The target is a ferritin-like domain-containing protein from Actinomycetota, possibly just one domain of it: MSEITTPRELFLHELSDILYVERKLADETLPKLISEVRDDEFKAALEDHLDQTRGHVTNVEQVFGELGEEASAEKCLGFEGLKAEHDKLLEETSSDLIDSVDLGAAARTENYEIAAYEGLRRMAKALGEDKAVDLLDANLAQEKEALRLVEKIATRVSNESVKATA

The starting design is an 84-residue minibinder: NAEEVAFYKRQYRSAMKLAKRLLEEEEPASRGEAVGLFVQAINAVRLSNDPEVRAFRPEIIAFVKEHFSDSDTARDFLAELLAQ

Modelled complex:
């Protein structure tokens, strides 16, 4: 196993990681969430974010191209852990609370992506890859907006959920 | 096709809406993000030859001149768009 020894190698590794995450979200996770959530505001937000996430995949692929590399995705262990935790909680929780479970998982995933994009933009800037910085900033901005919306909906749904069981 | 055109229009509108909101903020990070979103908006328009998508070009030109004249990426993408 070769070790990562340069900042450029680390950047490409982390870029491969987030490409894996974005593709999984676009192809599998977001469609599944859209089909199962019950709150109309949340469903609409997920539909908008699916469009955004498809754009994120394109932007990350273009960042590879700016570095003269073929786009490559590698399994992201952090994301697999978030997915496994989410799957387990869904299995153990009443379907009456599905929106709350899915909102929590969405918020955790958005925070994971925001941290990833912050690191990627910082590395791209240090490497002098100005076009990559701009593409990554587009993704980062949309993830931050998505988190803001998810947290707003989660607050409302949490309050409603408690009232319904009181 | 019509679905692809609708996708590019949504990409442009979503990116521009958020970019405009971020430009009203006084945070340095917000400006960097706004530049990125504007680049994404140019890219969405550049990828389509549909007249409805091309109708966004005057807004793009005005925004580059007013807000993003110092972004090499925005100017490069605009130049590619205008060469079509």
């Amino acid at each position: 196993m070769s070790e990562i020894t340069t900042p450029r190698e680390l950047f490409l590794h982390e870029l491969s990681d987030i490409l894996y995450v974005e593709r999984k979200l676009a192809d599998e996770t977001l469609p599944k969430l859209i089909s199962e959530v019950r709150d109309d505001e949340f469903k609409a937000a997920l539909e908008d974010h699916l469009d955004q996430t498809r754009g994120h995949v394109t932007n990350v692929e273009q960042v590879f191209g700016e570095l003269g590399e073929e786009a490559s995705a590698e399994k992201c262990l952090g994301f697999e852990g978030l997915k496994a935790e989410h799957d387990k909680l869904l299995e153990e929780t009443s379907s009456d609370l599905i929106d709350s479970v899915d909102l929590g998982a969405a918020a955790r995933t958005e925070n994971y992506e925001i941290a990833a994009y912050e690191g990627l933009r910082r590395m791209a800037k240090a490497l002098g890859e100005d076009k990559a910085v701009d593409l990554l900033d587009a993704n980062l901005a949309q993830e931050k907006e998505a988190l803001r919306l998810v947290e707003k909906i989660a607050t409302r749904v949490s309050n409603e959920s408690v009232k319904a069981t009181a | 096709n019509a679905e692809e055109v609708a996708f590019y229009k949504r990409q442009y509108r979503s990116a521009m809406k958020l970019a405009k909101r971020l430009l009203e903020e006084e945070e340095p990070a917000s400006r960097g993000e706004a530049v990125g979103l504007f680049v994404q908006a140019i890219n969405a328009v550049r990828l389509s030859n549909d007249p409805e998508v091309r109708a966004f070009r005057p807004e793009i030109i005005a925004f580059v001149k007013e807000h993003f004249s110092d972004s090499d990426t925005a100017r490069d993408f605009l130049a590619e768009l205008l060469a079509q």

The site is a helical face of the target. The binder's helix 1 reaches target Asp51 and Arg54 at one end and Glu145 at the other, helix 2 lies over target Ala138, Ala141 and Gln142, and helix 4 meets target Lys131 and Asp134. All structures and binding effects here are computed, not measured.

## Round 1: Q40R

Q40R is predicted to be a severely compromised binder. Binder Gln40, in helix 2, rests against target Ala138, whereas the arginine variant has no reliable pose. A longer, charged side chain may be hard to fit there. The starting design stays the running best.

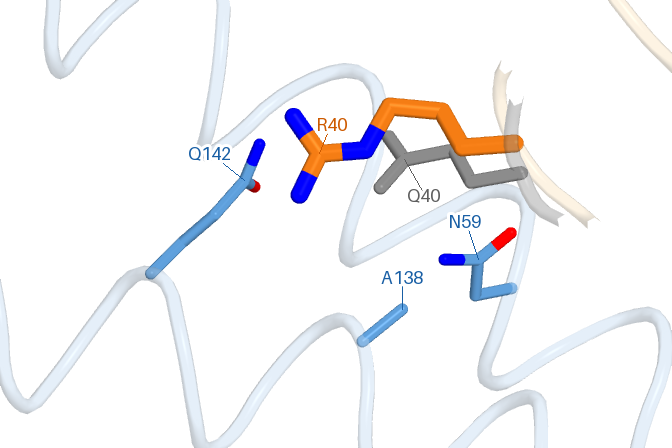
Q40R overlaid on the earlier pose near target Asn59, Ala138 and Gln142, with the old side chain gray, the new one orange and target residues blue. In every panel, a dashed line is a polar contact in that particular model; the discussion ignores those that don't recur across predictions.

## Round 2: V64L+T73S

In the modelled complex, V64L+T73S binds less favorably than the running best. Binder Val64, in helix 3, has no lasting target contact, while Thr73, in helix 4, touches target Lys131 and hydrogen-bonds to Asp134. The variant's placement is uncertain, so contacts cannot say which substitution is responsible. Neither is kept.

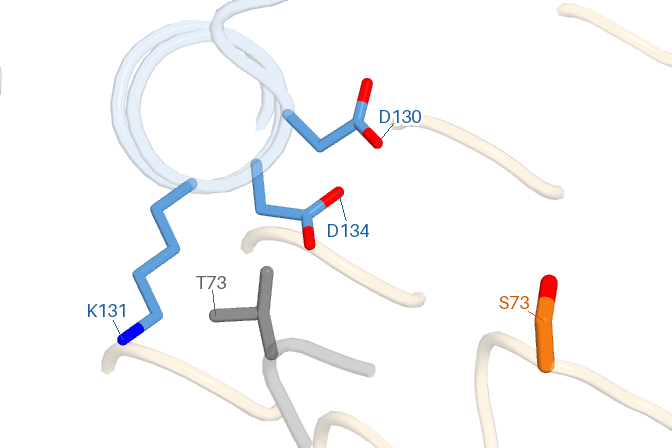
T73S overlaid on the earlier pose beside target Asp130, Lys131 and Asp134.

## Round 3: A29E+E33L+T73S

A29E+E33L+T73S helps predicted binding. Binder Glu33 sat against target Ala141 and paired with Lys144; Leu33 instead covers Asp137, Leu140 and Ala141. Where binder Ala29 made no regular contact, Glu29 takes over the Lys144 salt bridge, despite target Glu118 nearby. Binder Ser73 retains the hydrogen bond to target Asp134.

Elsewhere, binder Gln40 gains a hydrogen bond to target Asn59, and binder Glu80 replaces Asp76 as the salt-bridge partner of target Lys131. Covering a nonpolar patch while preserving the charge pair is a plausible benefit, though no substitution is isolated. All three enter the running best.

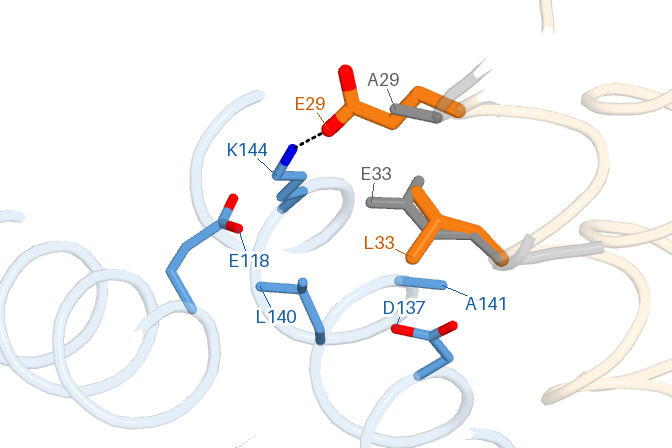
E33L and A29E with target Glu118, Asp137, Leu140, Ala141 and Lys144.

## Round 4: L33A

With L33A, the binder is predicted to hold the target far less firmly, and no convincing complex emerges. A lone methyl group probably cannot cover target Asp137, Leu140 and Ala141 as leucine does. This single substitution shows that the running best depends on Leu33, which stays.

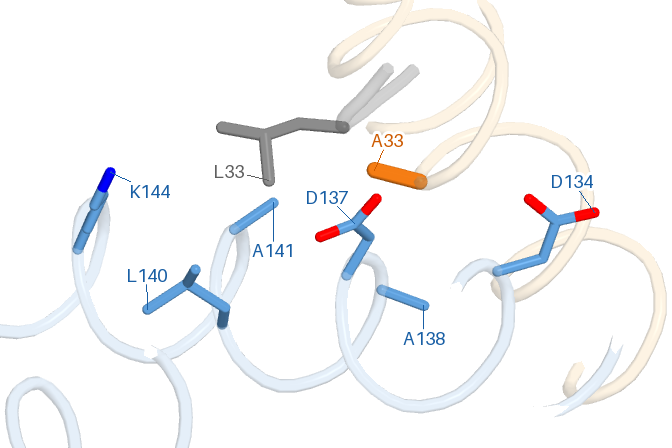
L33A near target Asp137, Leu140, Ala141 and Lys144.

## Round 5: G32H+L33W+L47Q

G32H+L33W+L47Q behaves as a weaker binder in the prediction. Binder Trp33 touches target Asp137, Ala141 and Lys144 but misses Leu140, suggesting that the broad ring fits less well than leucine. His32 only grazes target Arg121 and Asp137, much as Gly32 grazed Asp137. Gln47 loses Leu47's faint contact with target Thr58 and Gln62. A new hydrogen bond from binder Ser14 to target Gln52 does not compensate, and the set is dropped.

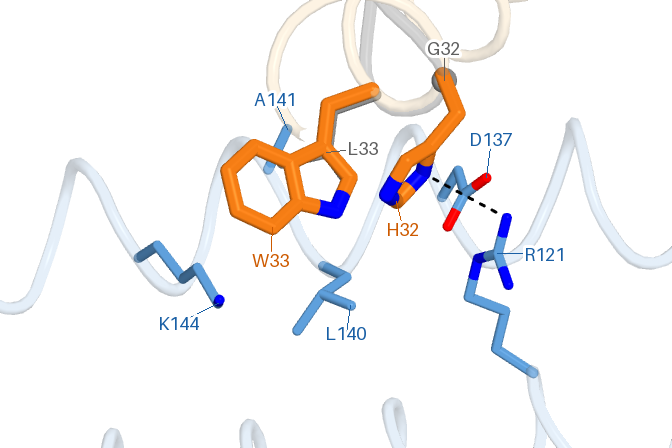
L33W and G32H with target Arg121, Asp137, Leu140, Ala141 and Lys144.

## Round 6: L47R

The L47R variant is computed to bind more favorably than the running best. Binder Leu47, in helix 2, merely brushes target Thr58 and Gln62. Arg47 lies against Thr58 and hydrogen-bonds to Gln62. Its reach and polar tip seem well suited to this polar edge of the site, and it is carried forward.

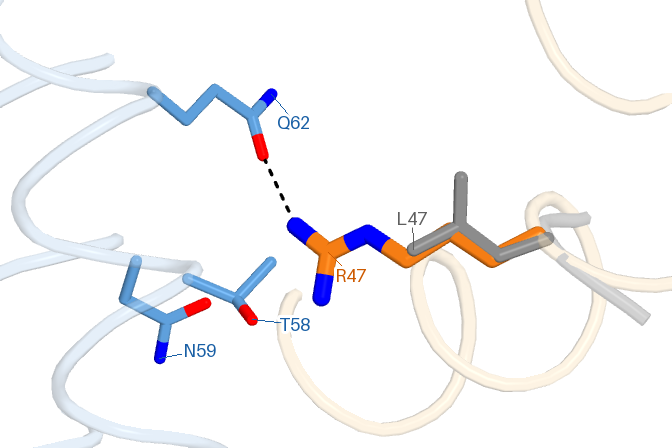
L47R beside target Thr58, Asn59 and Gln62.

## Round 7: L33V

L33V badly hurts predicted binding and leaves the pose unresolved. Valine is hydrophobic, but it is shorter than leucine and branches next to the backbone, which helices tolerate less well. It likely falls short of target Leu140 and Ala141. The binder keeps Leu33.

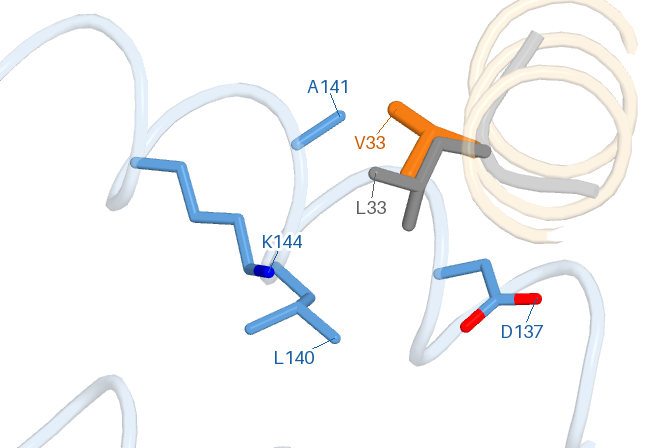
L33V overlaid on the earlier pose near target Asp137, Leu140, Ala141 and Lys144.

## Round 8: E29D+L37F+F77Y

With E29D+L37F+F77Y, the binder's expected hold on the target is much weaker, with no dependable pose. Binder Asp29 has less reach than the glutamate that pairs with target Lys144. Phe37 puts a ring where leucine fits against target Ala138, Ala141 and Gln142, and Tyr77 adds a hydroxyl where phenylalanine meets target Lys131. Any of these conservative-looking substitutions could be costly, and none is retained.

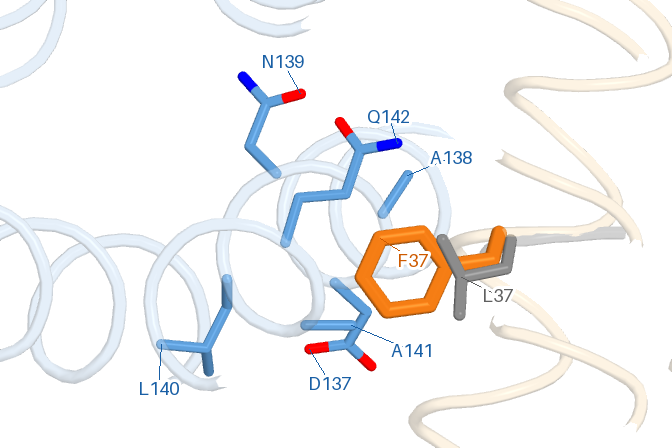
L37F overlaid on the earlier pose near target Ala138, Ala141 and Gln142.

## Round 9: V39Y+Q40L+R46K

V39Y+Q40L+R46K comes out as a heavily compromised binder in the model, which cannot place it reliably. Binder Leu40 cannot make glutamine's hydrogen bond to target Asn59, and Tyr39 may crowd target Asp134, where valine sits. Arg46 only skims target Gln62, so lysine there is a less obvious suspect. The running best is unchanged.

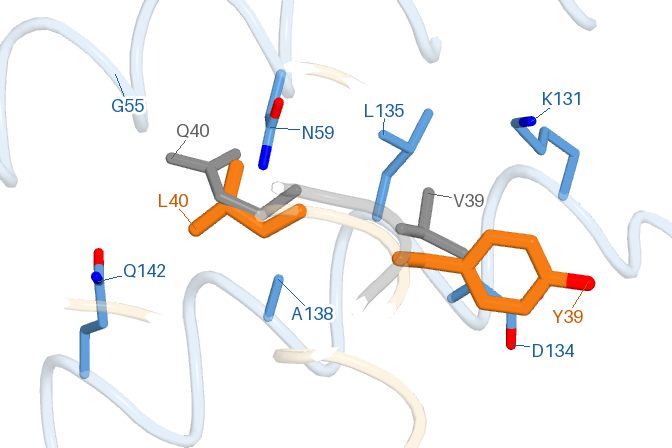
Q40L and V39Y with target Asn59, Asp134, Leu135 and Ala138.

## Round 10: L18I+N43M

Simulated against the target, L18I+N43M binds far less favorably and finds no clear pose. Binder Leu18, in helix 1, nestles against target Ala141, Gln142 and Glu145, a fit that isoleucine's different branching may spoil. Methionine at binder position 43 gives up asparagine's hydrogen bond to target Gln62. The effects cannot be separated, and both substitutions are discarded.

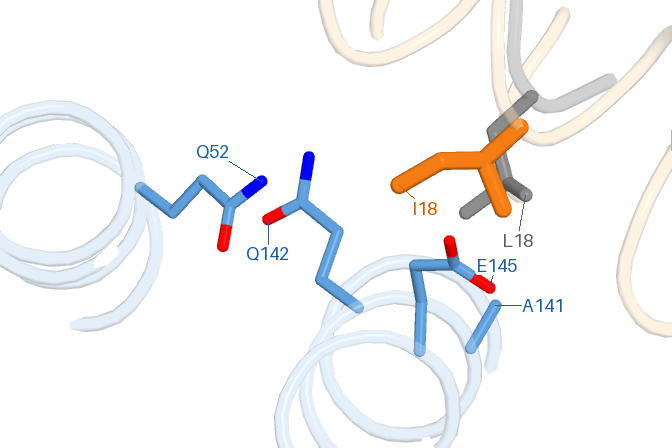
L18I beside target Gln52, Ala141, Gln142 and Glu145.

## Round 11: R10N+R47Y+F77M

R10N+R47Y+F77M sharply reduces predicted binding, leaving no trustworthy complex. Binder Asn10 lacks the charge for arginine's salt bridge to target Asp51. Rigid Tyr47 may not reproduce arginine's contacts with target Thr58 and Gln62, and Met77 removes the ring lying against target Lys131. With separate parts of the interface altered together, the cause is open. None is kept.

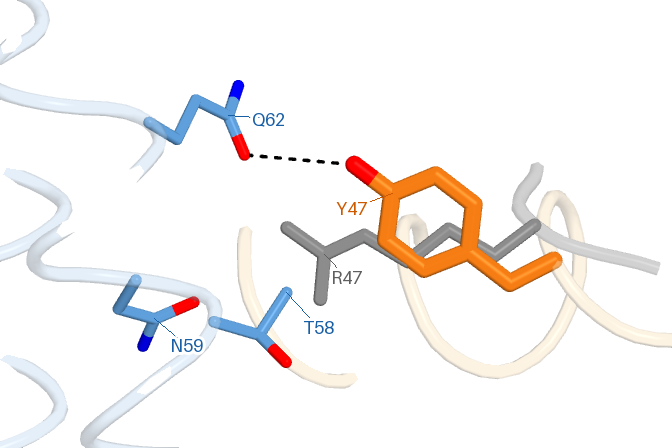
R47Y beside target Thr58, Asn59 and Gln62.

## Round 12: A15S+V64S

With A15S+V64S, the binder is predicted to hold the target more firmly. Binder Ala15 has no persistent contact, and Ser15 just reaches target Gln142. Position 64 stays off the interface with either residue. Binder Gln40 now also rests on target Ala138, and binder Ser73 on target Asp130. The substituted residues' own contacts hardly explain the gain; a small shift in how the helices sit is possible. Both serines join the running best.

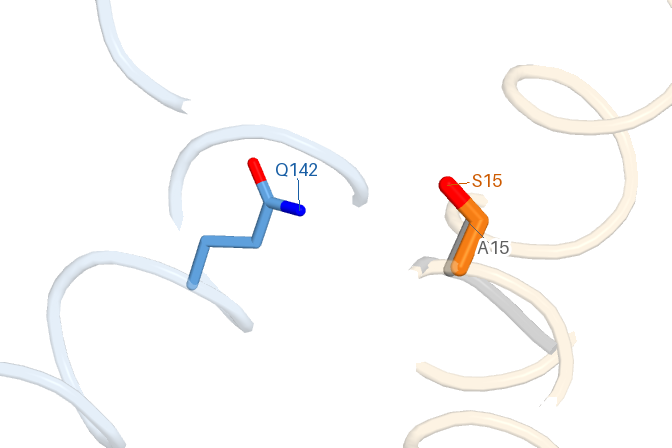
A15S beside target Gln142.

## Round 13: G32R+L33E+D72P

G32R+L33E+D72P is modelled as a much poorer binder. Binder Glu33 regains its salt bridge to target Lys144 and still touches Ala141, but leucine's contacts with Asp137 and Leu140 are gone. Arg32 brings positive charge close to target Arg121. Binder position 72 stays clear of the target, though proline could alter helix 4. Lost packing and repulsion probably outweigh the salt bridge, and the set is dropped.

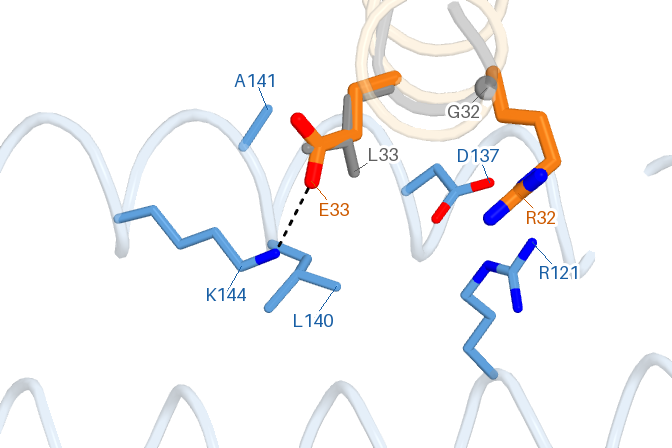
L33E and G32R with target Arg121, Asp137, Leu140, Ala141 and Lys144.

## Round 14: R10N+Q11P+L18Y

In the computed complex, R10N+Q11P+L18Y binds much less favorably than the running best, with no settled pose. Binder Asn10 again forfeits the salt bridge to target Asp51. Gln11 only brushes target Gly55, but proline could kink helix 1. Tyr18 may be too bulky for leucine's place against target Ala141, Gln142 and Glu145. None goes forward.

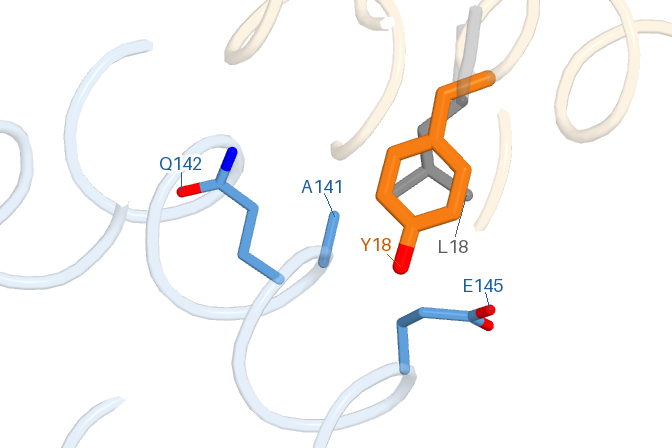
L18Y overlaid on the earlier pose near target Ala141, Gln142 and Glu145.

## Round 15: L33V+L37V+Q40W

L33V+L37V+Q40W does major harm to predicted binding, and the binder's position becomes uncertain. Both leucines flanking target Ala141 are shortened, while a large ring replaces the glutamine that bonds to target Asn59 and rests on Ala138. L33V was already very damaging alone, so this says little about the other two. The running best stands.

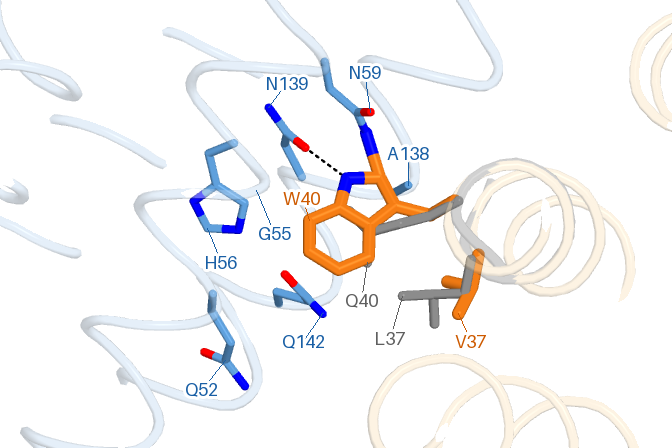
Q40W and L37V with target Asn59, Ala138, Asn139 and Gln142.

## Round 16: Q40R+E80M

With Q40R+E80M, the binder's predicted grip is far looser. Binder Arg40 still touches target Ala138, but trades the Asn59 hydrogen bond for bonds to Asn139 and the Gly55 backbone. Met80 loses glutamate's salt bridge to target Lys131. Binder Val39 also leaves target Asp134, and binder Arg47 leaves target Thr58 and Gln62. Accommodating arginine may displace helix 2, consistent with round 1, though E80M could contribute. Neither is kept.

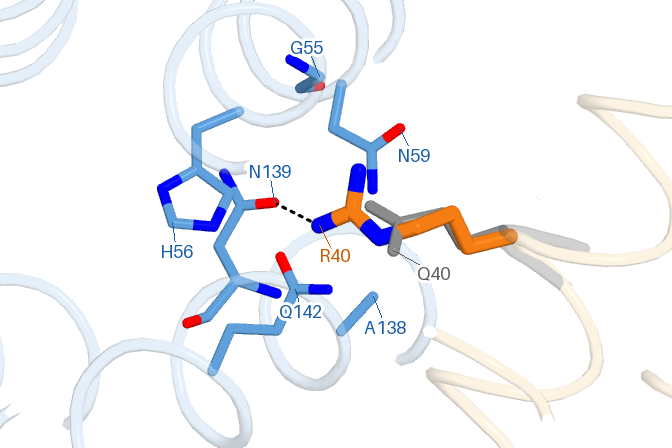
Q40R with target Gly55, Asn59, Ala138 and Asn139.

## The resulting design

The overall best comes from round 12 and carries A15S+A29E+E33L+L47R+V64S+T73S. It is predicted to bind far better than the start, with a confidently modelled interface.

Its sequence is: NAEEVAFYKRQYRSSMKLAKRLLEEEEPESRGLAVGLFVQAINAVRRSNDPEVRAFRPEIIAFSKEHFSDSDSARDFLAELLAQ

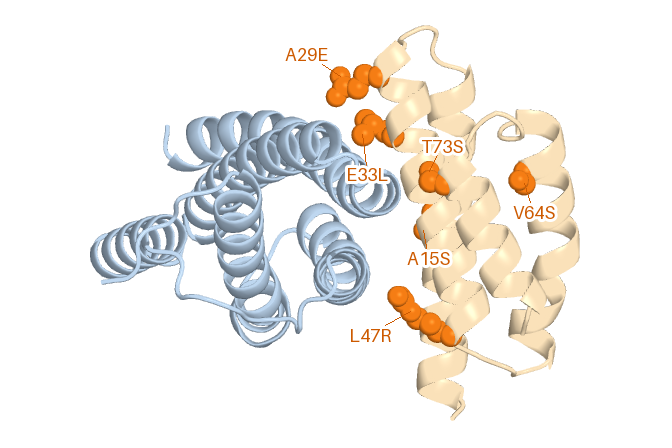
The final complex, with the target pale blue, the binder pale orange and side chains that differ from the start as orange spheres.

## What this target wants

The predictions favor leucines at binder positions 18, 33 and 37, surrounding target Ala141. The evidence is strongest at 33, where leucine also reaches target Leu140 and both alanine and valine fare much worse. Positions 18 and 37 were changed only in combinations, so their preferences are less certain.

Beside that core, the favored design has polar side chains on helix 2: Gln40 for target Asn59, Asn43 for Gln62, and a long donor, Arg47, for Thr58 and Gln62. Around the rim, binder Arg10 and Arg21 pair with target Asp51 and Glu145, binder Glu29 with target Arg121 and Lys144, and binder Glu80 with target Lys131. Binder Phe7 covers target Asp51 and Arg54, Phe77 covers Lys131 and Leu135, and Ser73 hydrogen-bonds to Asp134. Most of these contacts were never tested singly.

The predictions argue against shortening Leu33 or putting arginine at 40. More tentatively, they disfavor aromatic rings in place of the core leucines, positive charge near target Arg121, and giving up the salt bridges to target Asp51 and Lys131.